The target is a histidine kinase from Sulfolobaceae, possibly a single domain of it.

Target sequence: MSIKELITKEPITVSYSSSIKDAAKLMRKYNVGSLLVIRDGNAVGIVTERDIIQAISDDIELNESVSRIMSTNLITAESTMDEGDAALLMVNKKIRHLVVTENGKIIGVISLRDIAKILGLETTDTSIW

Starting minibinder sequence: TLRAPEDMARMAYQHMKDKGVLTDALAKMYNDAFAIKDKKEKKRALPVFLLKYATKMPDSFSF

Predicted complex (target, then binder):
């Protein structure tokens, strides 16, 4: 199947200059594990729940900018990619979140959990997600 | 450069074995995937094994 079929909503975004605390609030509000970080209309990073936990463990103040903790090495895939190829790409690149594009535009973010559900795998281990 | 799916699976198998987390069920899944003769079906089975590897080796992933 095409990974476009896994995208049910637009990605939740946060401003480059927003605080880590604001990012956590958005994740809770929209029930998502990651946010796309936007600067001047462009996606410049991704921030995850794991990044926030790491920041707390490193004694980074929650009023600091999300840009302090975001990952900037975004990996993208075209919306027409099949789920098996997406899984291979994500494991190859050692990432849990994949940015999906169509005609040069970001249309969503998919996770290893999303792919595992389509492949019928058990999702009882939260450490992969 | 992306690794071939078979090479990724061989590396994942050995990594889990070296870390002592390769279960009999995972070893069977690996062997069954490599026994598949149809190339299209094999290509579908290898990602399933690799996703299980990701479950066992979460610290190997960045985001």
């Amino acid at each position: 199947m095409s990974i476009k079929e896994l995208i049910t909503k637009e990605p939740i975004t946060v401003s480059y200059s927003s605080s880590i605390k604001d990012a956590a609030k958005l994740m809770r509000k929209y029930n998502v594990g990651s946010l796309l970080v936007i600067r001047d209309g462009n996606a410049v990073g991704i921030v995850t729940e794991r990044d926030i936990i790491q920041a707390i463990s490193d004694d980074i103040e929650l009023n600091e900018s999300v840009s302090r903790i975001m990952s900037t090495n975004l990996i993208t895939a075209e919306s027409t990619m099949d789920e098996g190829d997406a899984a291979l790409l994500m494991v190859n690149k050692k990432i849990r979140h994949l940015v999906v594009t169509e005609n040069g535009k970001i249309i969503g973010v998919i996770s290893l959990r999303d792919i595992a559900k389509i492949l019928g795998l058990e999702t009882t281990d939260t450490s992969i997600w | 450069t992306l690794r071939a799916p078979e090479d990724m699976a061989r590396m994942a198998y050995q990594h889990m074995k070296d870390k002592g987390v390769l279960t009999d069920a995972l070893a069977k899944m690996y062997n069954d995937a490599f026994a598949i003769k149809d190339k299209k079906e094999k290509k579908r089975a290898l990602p399933v094994f690799l996703l299980k590897y990701a479950t066992k080796m979460p610290d190997s992933f960045s985001f």

Everything said here about structures and binding comes from computational prediction, not from measurement.

## Round 1: Pro5Leu

Pro5 lies in the binder's first helix. The starting design, our first parent, cannot be placed reliably on the target, so the proline has no known partners. With leucine here, the design is inferior by the score. It too lacks a dependable pose, leaving no contacts to explain the result, and Pro5 stays.

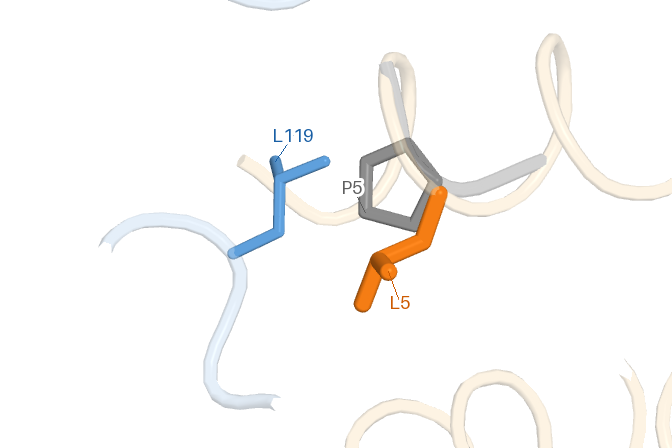
Pro5Leu near target Leu119, with the old binder laid onto the new pose; in the close-ups the old side chain is gray, the new one orange and target residues blue. Only one of the repeated predictions is pictured each time, with dashes for its possible hydrogen bonds; the description keeps to bonds found in a majority of the models.

## Round 2: Leu51Ile

Leu51, in the binder's third helix, likewise has no assignable contacts. Exchanging it for its isomer gives what is expected to be a stronger binder, and this becomes the parent. The model now settles on a pose, with Ile51 against target Ala87 and Leu121. Since the two side chains are equal in size and similarly hydrophobic, shape is the likely cause: isoleucine branches closer to the backbone and may fit this nonpolar patch better.

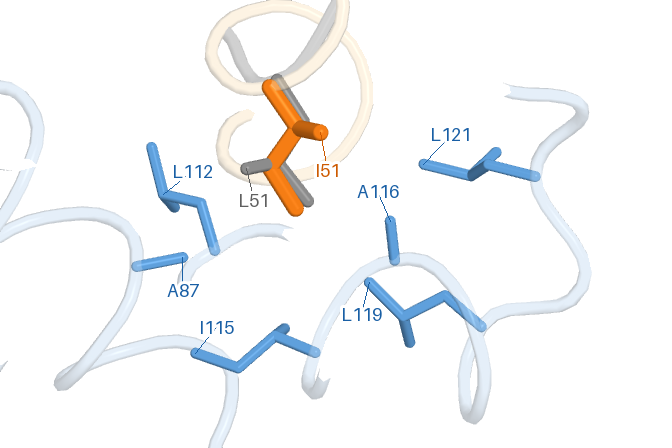
Leu51Ile among target Ala87, Leu112, Ile115, Ala116, Leu119 and Leu121.

## Round 3: Lys43Glu

Binder Lys43, in the third helix, forms a salt bridge with target Asp85. The glutamate variant is expected to be a far weaker binder and is dropped. It no longer docks in a well-defined way. Reversing the charge probably turns an attraction to Asp85 into a repulsion between two carboxylates.

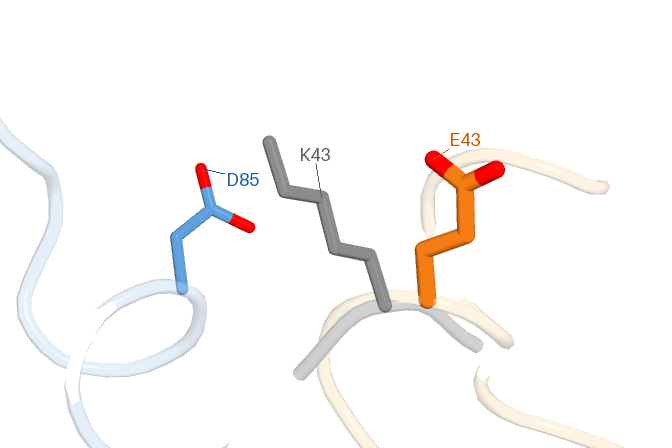
Lys43Glu beside target Asp85.

## Round 4: Ile51Arg

Arginine replaces binder Ile51, which rests on target Ala87 and Leu121. By the score, the variant is far inferior, and the parent keeps isoleucine. No trustworthy pose remains. A long, charged side chain is costly to bury among nonpolar groups, which plausibly accounts for the loss.

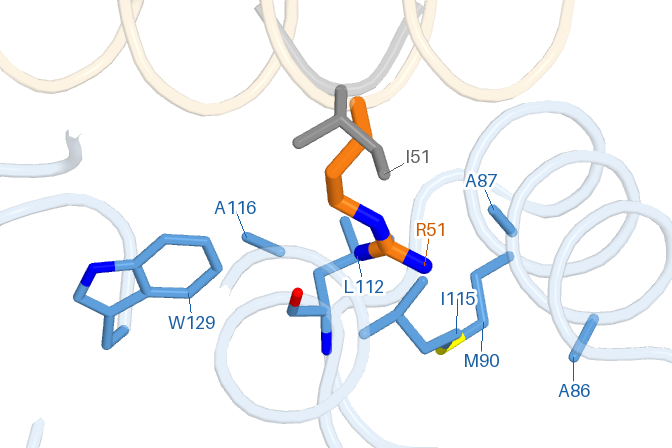
Ile51Arg laid onto the parent's pose, with target Ala86, Ala87, Met90, Leu112, Ile115, Ala116 and Trp129.

## Round 5: Asp59Gly

Asp59 sits in the binder's C-terminal loop and pairs with target Arg50 in a salt bridge. With glycine, a much weaker binder is expected, so Asp59 is retained. The variant's placement is uncertain. Glycine both removes the charge and makes the backbone more flexible, and either effect could loosen the loop from the target.

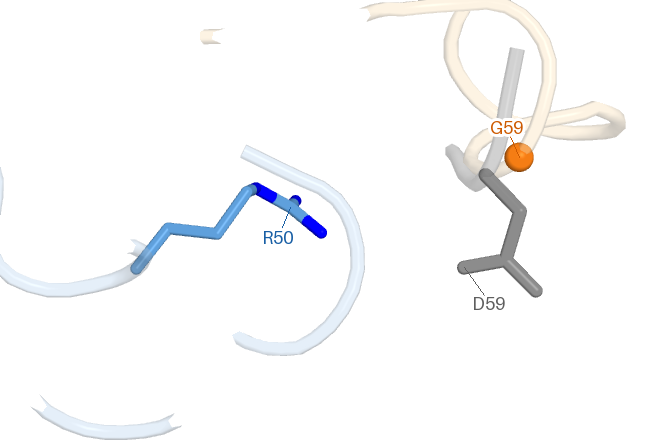
Asp59Gly beside target Arg50.

## Round 6: Ile51Trp

This mutation puts tryptophan where binder Ile51 meets target Ala87 and Leu121. The result is far inferior by the score and is set aside. The model finds no convincing arrangement for the complex. Hydrophobicity alone seems insufficient here, as the large, rigid indole ring probably cannot fit the space that isoleucine fills.

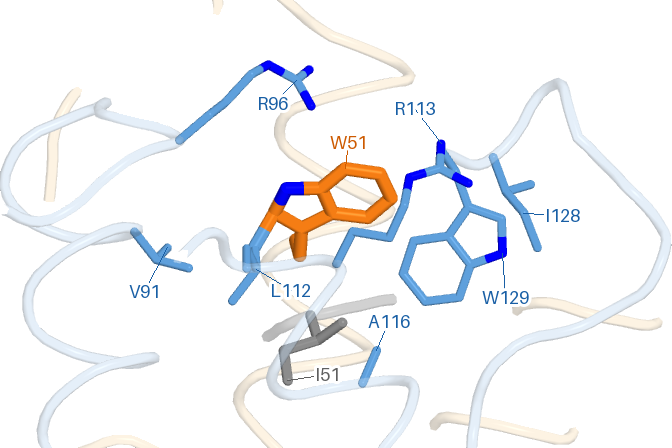
Ile51Trp with target Val91, Arg96, Leu112, Arg113, Ala116, Ile128 and Trp129.

## Round 7: Lys52Arg

Lys52, in the binder's third helix, donates a hydrogen bond to the backbone of target Glu122. The arginine variant is about level with the parent by the score and is not adopted. Arg52 lies against target Leu121 in place of making that bond. The positive charge is preserved, and one modest contact may simply substitute for another.

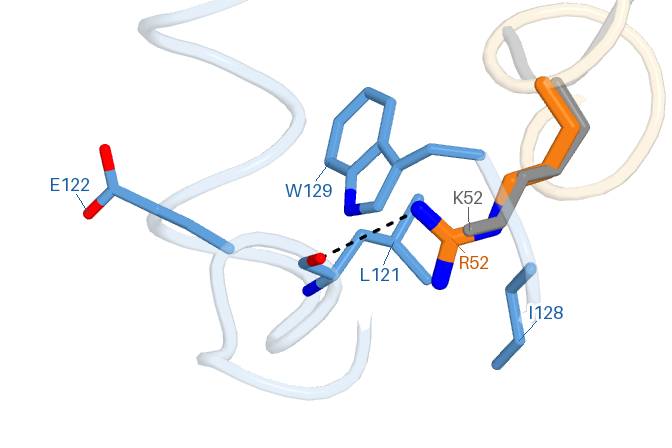
Lys52Arg with target Leu121, Glu122, Ile128 and Trp129.

## Round 8: Ser62Pro

In the binder's terminal loop, Ser62 makes a backbone-to-backbone hydrogen bond with target Lys94. The proline variant is expected to be a far weaker binder, and serine stays. The prediction loses its defined pose. Proline has no amide hydrogen and restricts backbone angles, so it likely prevents this segment from pairing with the target's main chain.

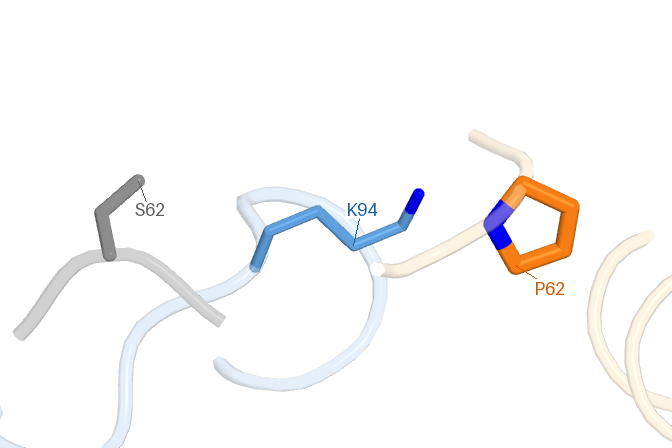
Ser62Pro laid onto the parent's pose, beside target Lys94.

## Round 9: Phe63Tyr

The binder's C-terminal residue, Phe63, contacts target Ile46, Ser71, Asn73, Ile95 and His97, while its backbone hydrogen-bonds to those of target Arg96 and His97. Tyrosine is superior by the score and is carried forward.

Tyr63 keeps the backbone pairing and the packing against Ile46, Ser71, Ile95 and His97, and it adds hydrogen bonds to the backbone of target Asn73 and Ile75. Elsewhere, binder Ile51 reaches target Ile115, and binder Ser62 gains a hydrogen bond to the backbone of target Lys94. The likely advantage is that the new hydroxyl finds polar partners while the ring stays seated.

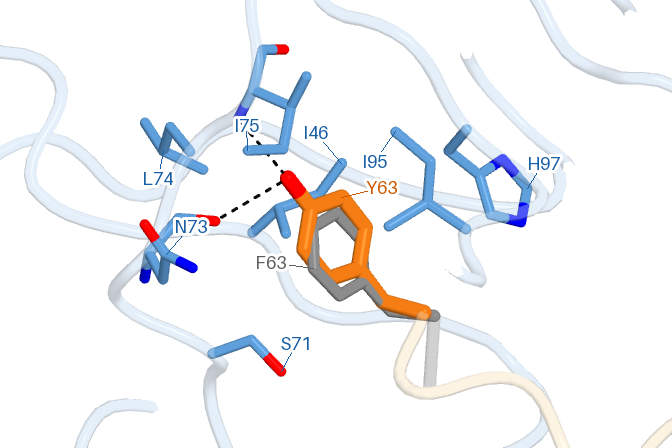
Phe63Tyr among target Ile46, Ser71, Asn73, Leu74, Ile75, Ile95 and His97.

## Round 10: Leu2Gln

Leu2, at the start of the binder's first helix, leans on target Leu89 and Asn92. Glutamine here is expected to make a weaker binder, so the parent is unchanged. Gln2 only grazes Asn92 and loses Leu89. A polar amide is presumably a poorer partner for the target's leucine than another aliphatic group.

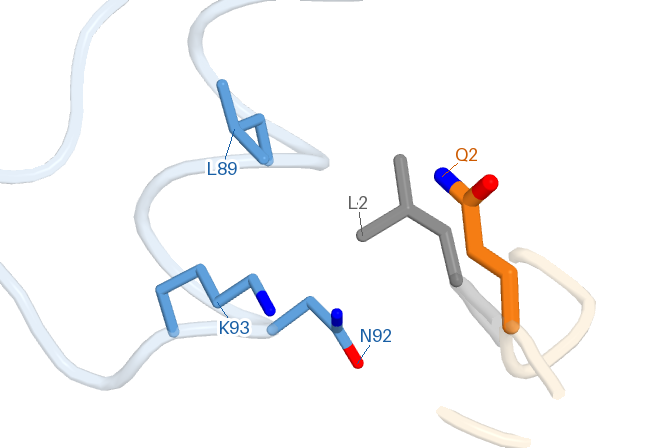
Leu2Gln with target Leu89, Asn92 and Lys93.

## Round 11: Val48Lys

Val48, in the binder's third helix, touches target Leu121. The lysine variant is expected to be a stronger binder and takes over as parent. Lys48 spans target Leu119 and Leu121, while binder Ile51 gains contact with target Ala116 and binder Thr55 with target Trp129. Lysine has a long hydrocarbon stem beneath its charge. That stem may cover both leucines, beyond valine's reach, while the amino group stays in water.

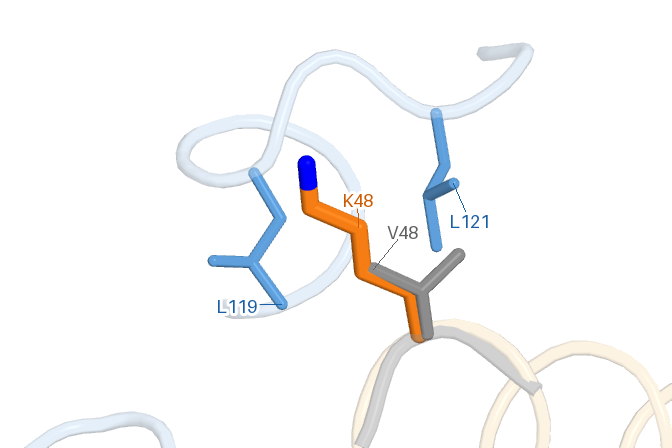
Val48Lys beside target Leu119 and Leu121.

## Round 12: Thr1Tyr/Lys48Leu/Phe61Leu

The binder's N-terminal Thr1 lightly brushes target Asn92 and Lys93, and its Lys48 covers target Leu119 and Leu121. Phe61, in the binder's terminal loop, nestles against target Val91, Lys94, Ile95 and Arg96. Changing all three gives a design that is far inferior by the score, and none of the mutations is kept. No reliable pose emerges. Loss of the well-packed Phe61 ring is a plausible cause, but it cannot be separated from the other two changes.

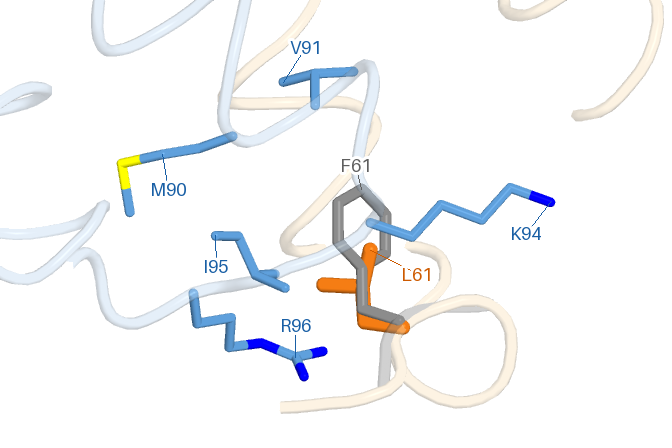
Phe61Leu with target Met90, Val91, Lys94, Ile95 and Arg96.

## Round 13: Tyr63Ile

Binder Tyr63 sits against target Ile46, Ser71, Ile95 and His97, and it hydrogen-bonds to the target backbone at Asn73, Ile75, Arg96 and His97. With isoleucine, a weaker binder is expected, and tyrosine remains.

Ile63 shifts onto target Thr48, Arg50, Asp51 and Ser71 and makes none of those bonds. Binder Phe61 gains a backbone hydrogen bond to target Arg96, but binder Lys43 loses a salt bridge to target Asp82, and binder Thr55 leaves target Trp129. Lacking both ring and hydroxyl, isoleucine apparently cannot hold the terminus in the same site.

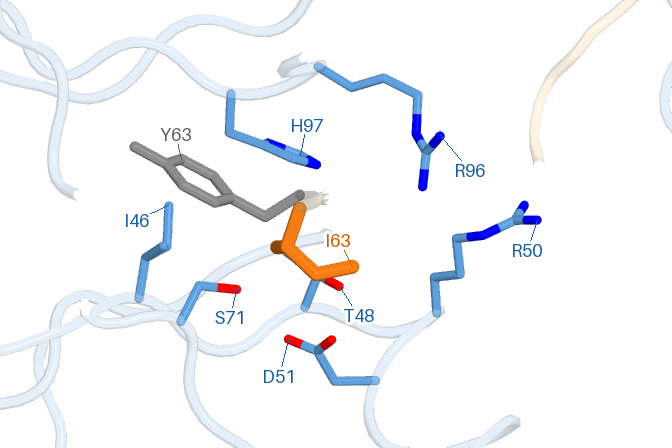
Tyr63Ile with target Ile46, Thr48, Arg50, Asp51, Ser71, Arg96 and His97.

## Round 14: Met29Tyr

Met29, in the binder's second helix, has only a glancing contact with target Leu121. The tyrosine variant is inferior by the score and is discarded. Tyr29 finds no consistent partner on the target. The salt bridge from binder Lys43 to target Asp85 disappears, as does the contact of binder Ile51 with target Trp129. The effect may be indirect, with the bulky ring disturbing how the third helix is presented.

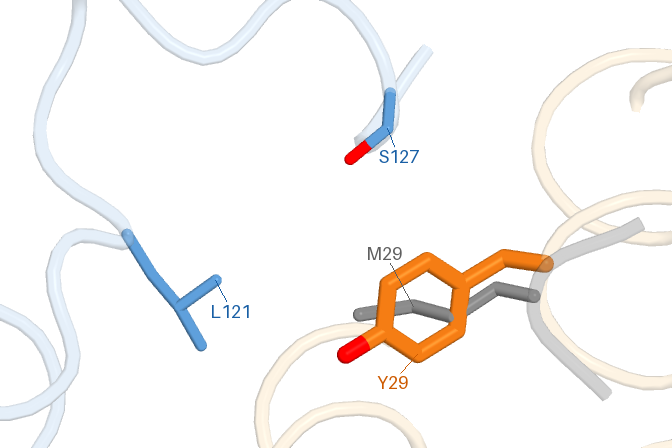
Met29Tyr with target Leu121 and Ser127.

## Round 15: Ser60Thr

Ser60, in the binder's terminal loop, just reaches target Lys94. The threonine variant is expected to bind about as well as the parent, which keeps serine. Thr60 makes fuller contact with Lys94, probably through its extra methyl group, but that contact seems to contribute little.

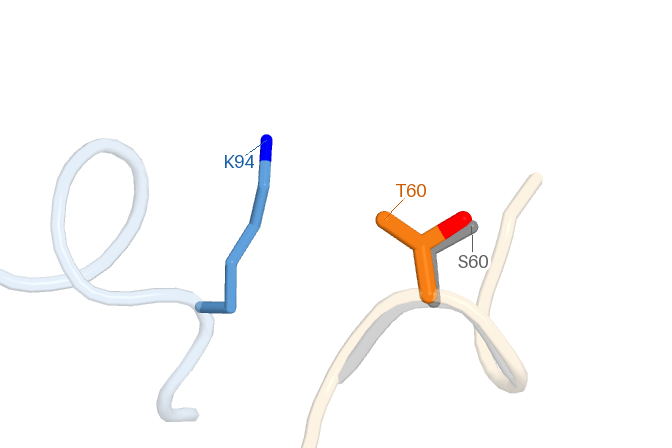
Ser60Thr beside target Lys94.

## Round 16: Thr1Ser/Pro5His/Thr55Glu

In the parent, binder Thr1 skims target Asn92 and Lys93, and binder Pro5 rests on target Leu88. Thr55, late in the binder's third helix, contacts target Ser127 and Trp129. The triple mutant is superior by the score, and all three mutations pass into the parent.

Ser1 has only a faint contact with target Asp85. His5 fits against target Gly84, Asp85 and Leu88 and hydrogen-bonds to the Gly84 backbone. Glu55 lies along target Thr123, Thr124 and Trp129, bonding to both the backbone and side chain of Thr124. Elsewhere, binder Leu50 gains target Leu88, and binder Lys52 gains target Leu121 and a hydrogen bond to the backbone of target Glu122. Binder Leu2 and Pro47 lose their packing against target Asn92 and Leu88, respectively. The new hydrogen bonds of His5 and Glu55 are plausible contributors, but no single mutation can be credited.

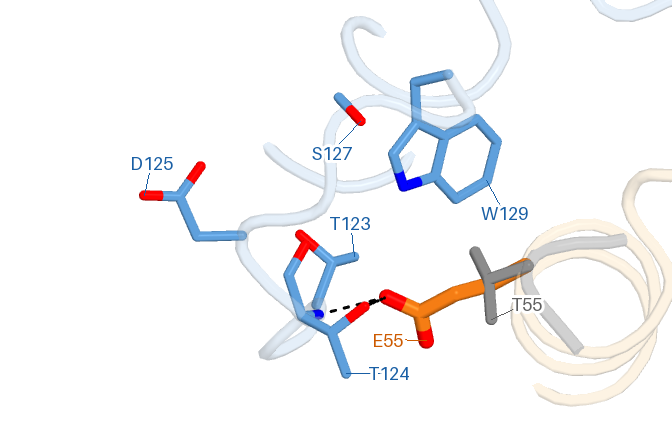
Thr55Glu with target Thr123, Thr124, Asp125, Ser127 and Trp129.

## Round 17: Ala4Ile/His5Gly/Met57Trp

In the binder's first helix, Ala4 grazes target Leu88, while His5 engages target Gly84, Asp85 and Leu88. Met57, in the binder's terminal loop, is in marginal contact with target Arg96. The combination is expected to be a much weaker binder and is not retained.

Neither Ile4 nor Trp57 contacts the target consistently, and Gly5 only brushes Leu88. Binder Met8 and Leu50 lose target Leu88, and binder Ile51 loses target Ala87. Binder Arg44 gains a salt bridge to target Glu83, a hydrogen bond to the backbone of target Ile118 and contact with target Leu119, which suggests that the binder has shifted. Glycine removes the histidine side chain and may destabilize the helix, although the other mutations could share the blame.

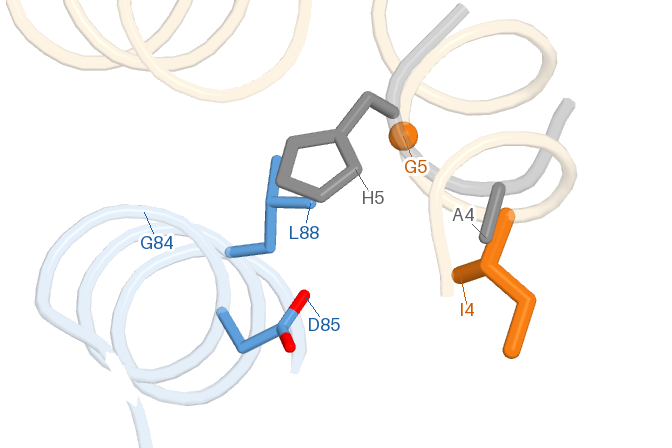
His5Gly and Ala4Ile with target Gly84, Asp85 and Leu88.

## Round 18: Ile51Leu

Binder Ile51 now contacts target Ala87, Ile115, Ala116, Leu121 and Trp129. Restoring the original leucine is inferior by the score, so isoleucine stays. Leu51 keeps most of these partners but exchanges Trp129 for target Leu112, and binder Lys52 loses its contact with target Leu121. The preference matches Round 2 in a different sequence background, supporting the inference that this pocket is sensitive to side-chain branching.

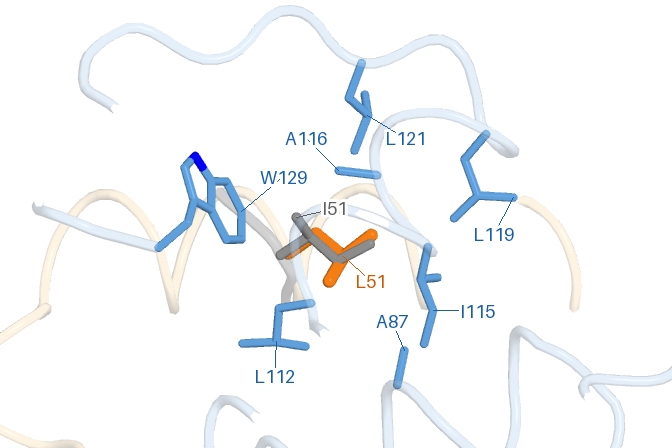
Ile51Leu among target Ala87, Leu112, Ile115, Ala116, Leu119, Leu121 and Trp129.

## The resulting design

The best design overall is the parent from Round 16, which differs from the start by Thr1Ser/Pro5His/Val48Lys/Leu51Ile/Thr55Glu/Phe63Tyr. It is far superior to the start by the score, and its interface is predicted with confidence.

Final sequence: SLRAHEDMARMAYQHMKDKGVLTDALAKMYNDAFAIKDKKEKKRALPKFLIKYAEKMPDSFSY

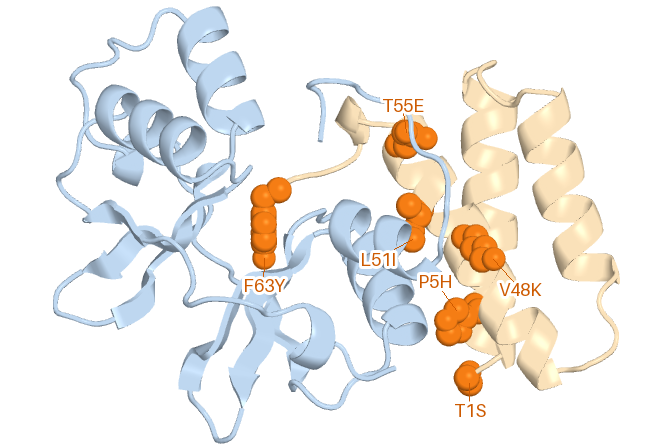
The whole final complex, with the target pale blue, the binder pale orange and the side chains that differ from the start as orange spheres.

## What this target wants from a binder

The predictions favor a third helix anchored by isoleucine at binder position 51, in the hydrophobic pocket formed by target Ala87, Ile115, Ala116, Leu121 and Trp129. Around it, they favor lysine at position 43 opposite target Asp85, and lysine over valine at 48, where it reaches target Leu119 and Leu121. Position 52 accepts lysine or arginine.

In the binder's terminal loop, they favor an acidic residue at 59 facing target Arg50, a backbone at 62 that can pair with target Lys94, and tyrosine at 63 for both ring packing and hydrogen bonding. Position 60 accepts serine or threonine. Binder Phe61, His5 and Glu55 all make substantial modelled contacts, though their value was tested only in combined mutations. In the first helix, leucine is preferred to glutamine at position 2.

The predictions argue against charge or extra bulk at binder position 51, and less strongly against leucine there. They also disfavor an acid at 43, glycine at 59, proline at 62, isoleucine in place of the ring at 63, and tyrosine at 29, even though that position scarcely meets the target.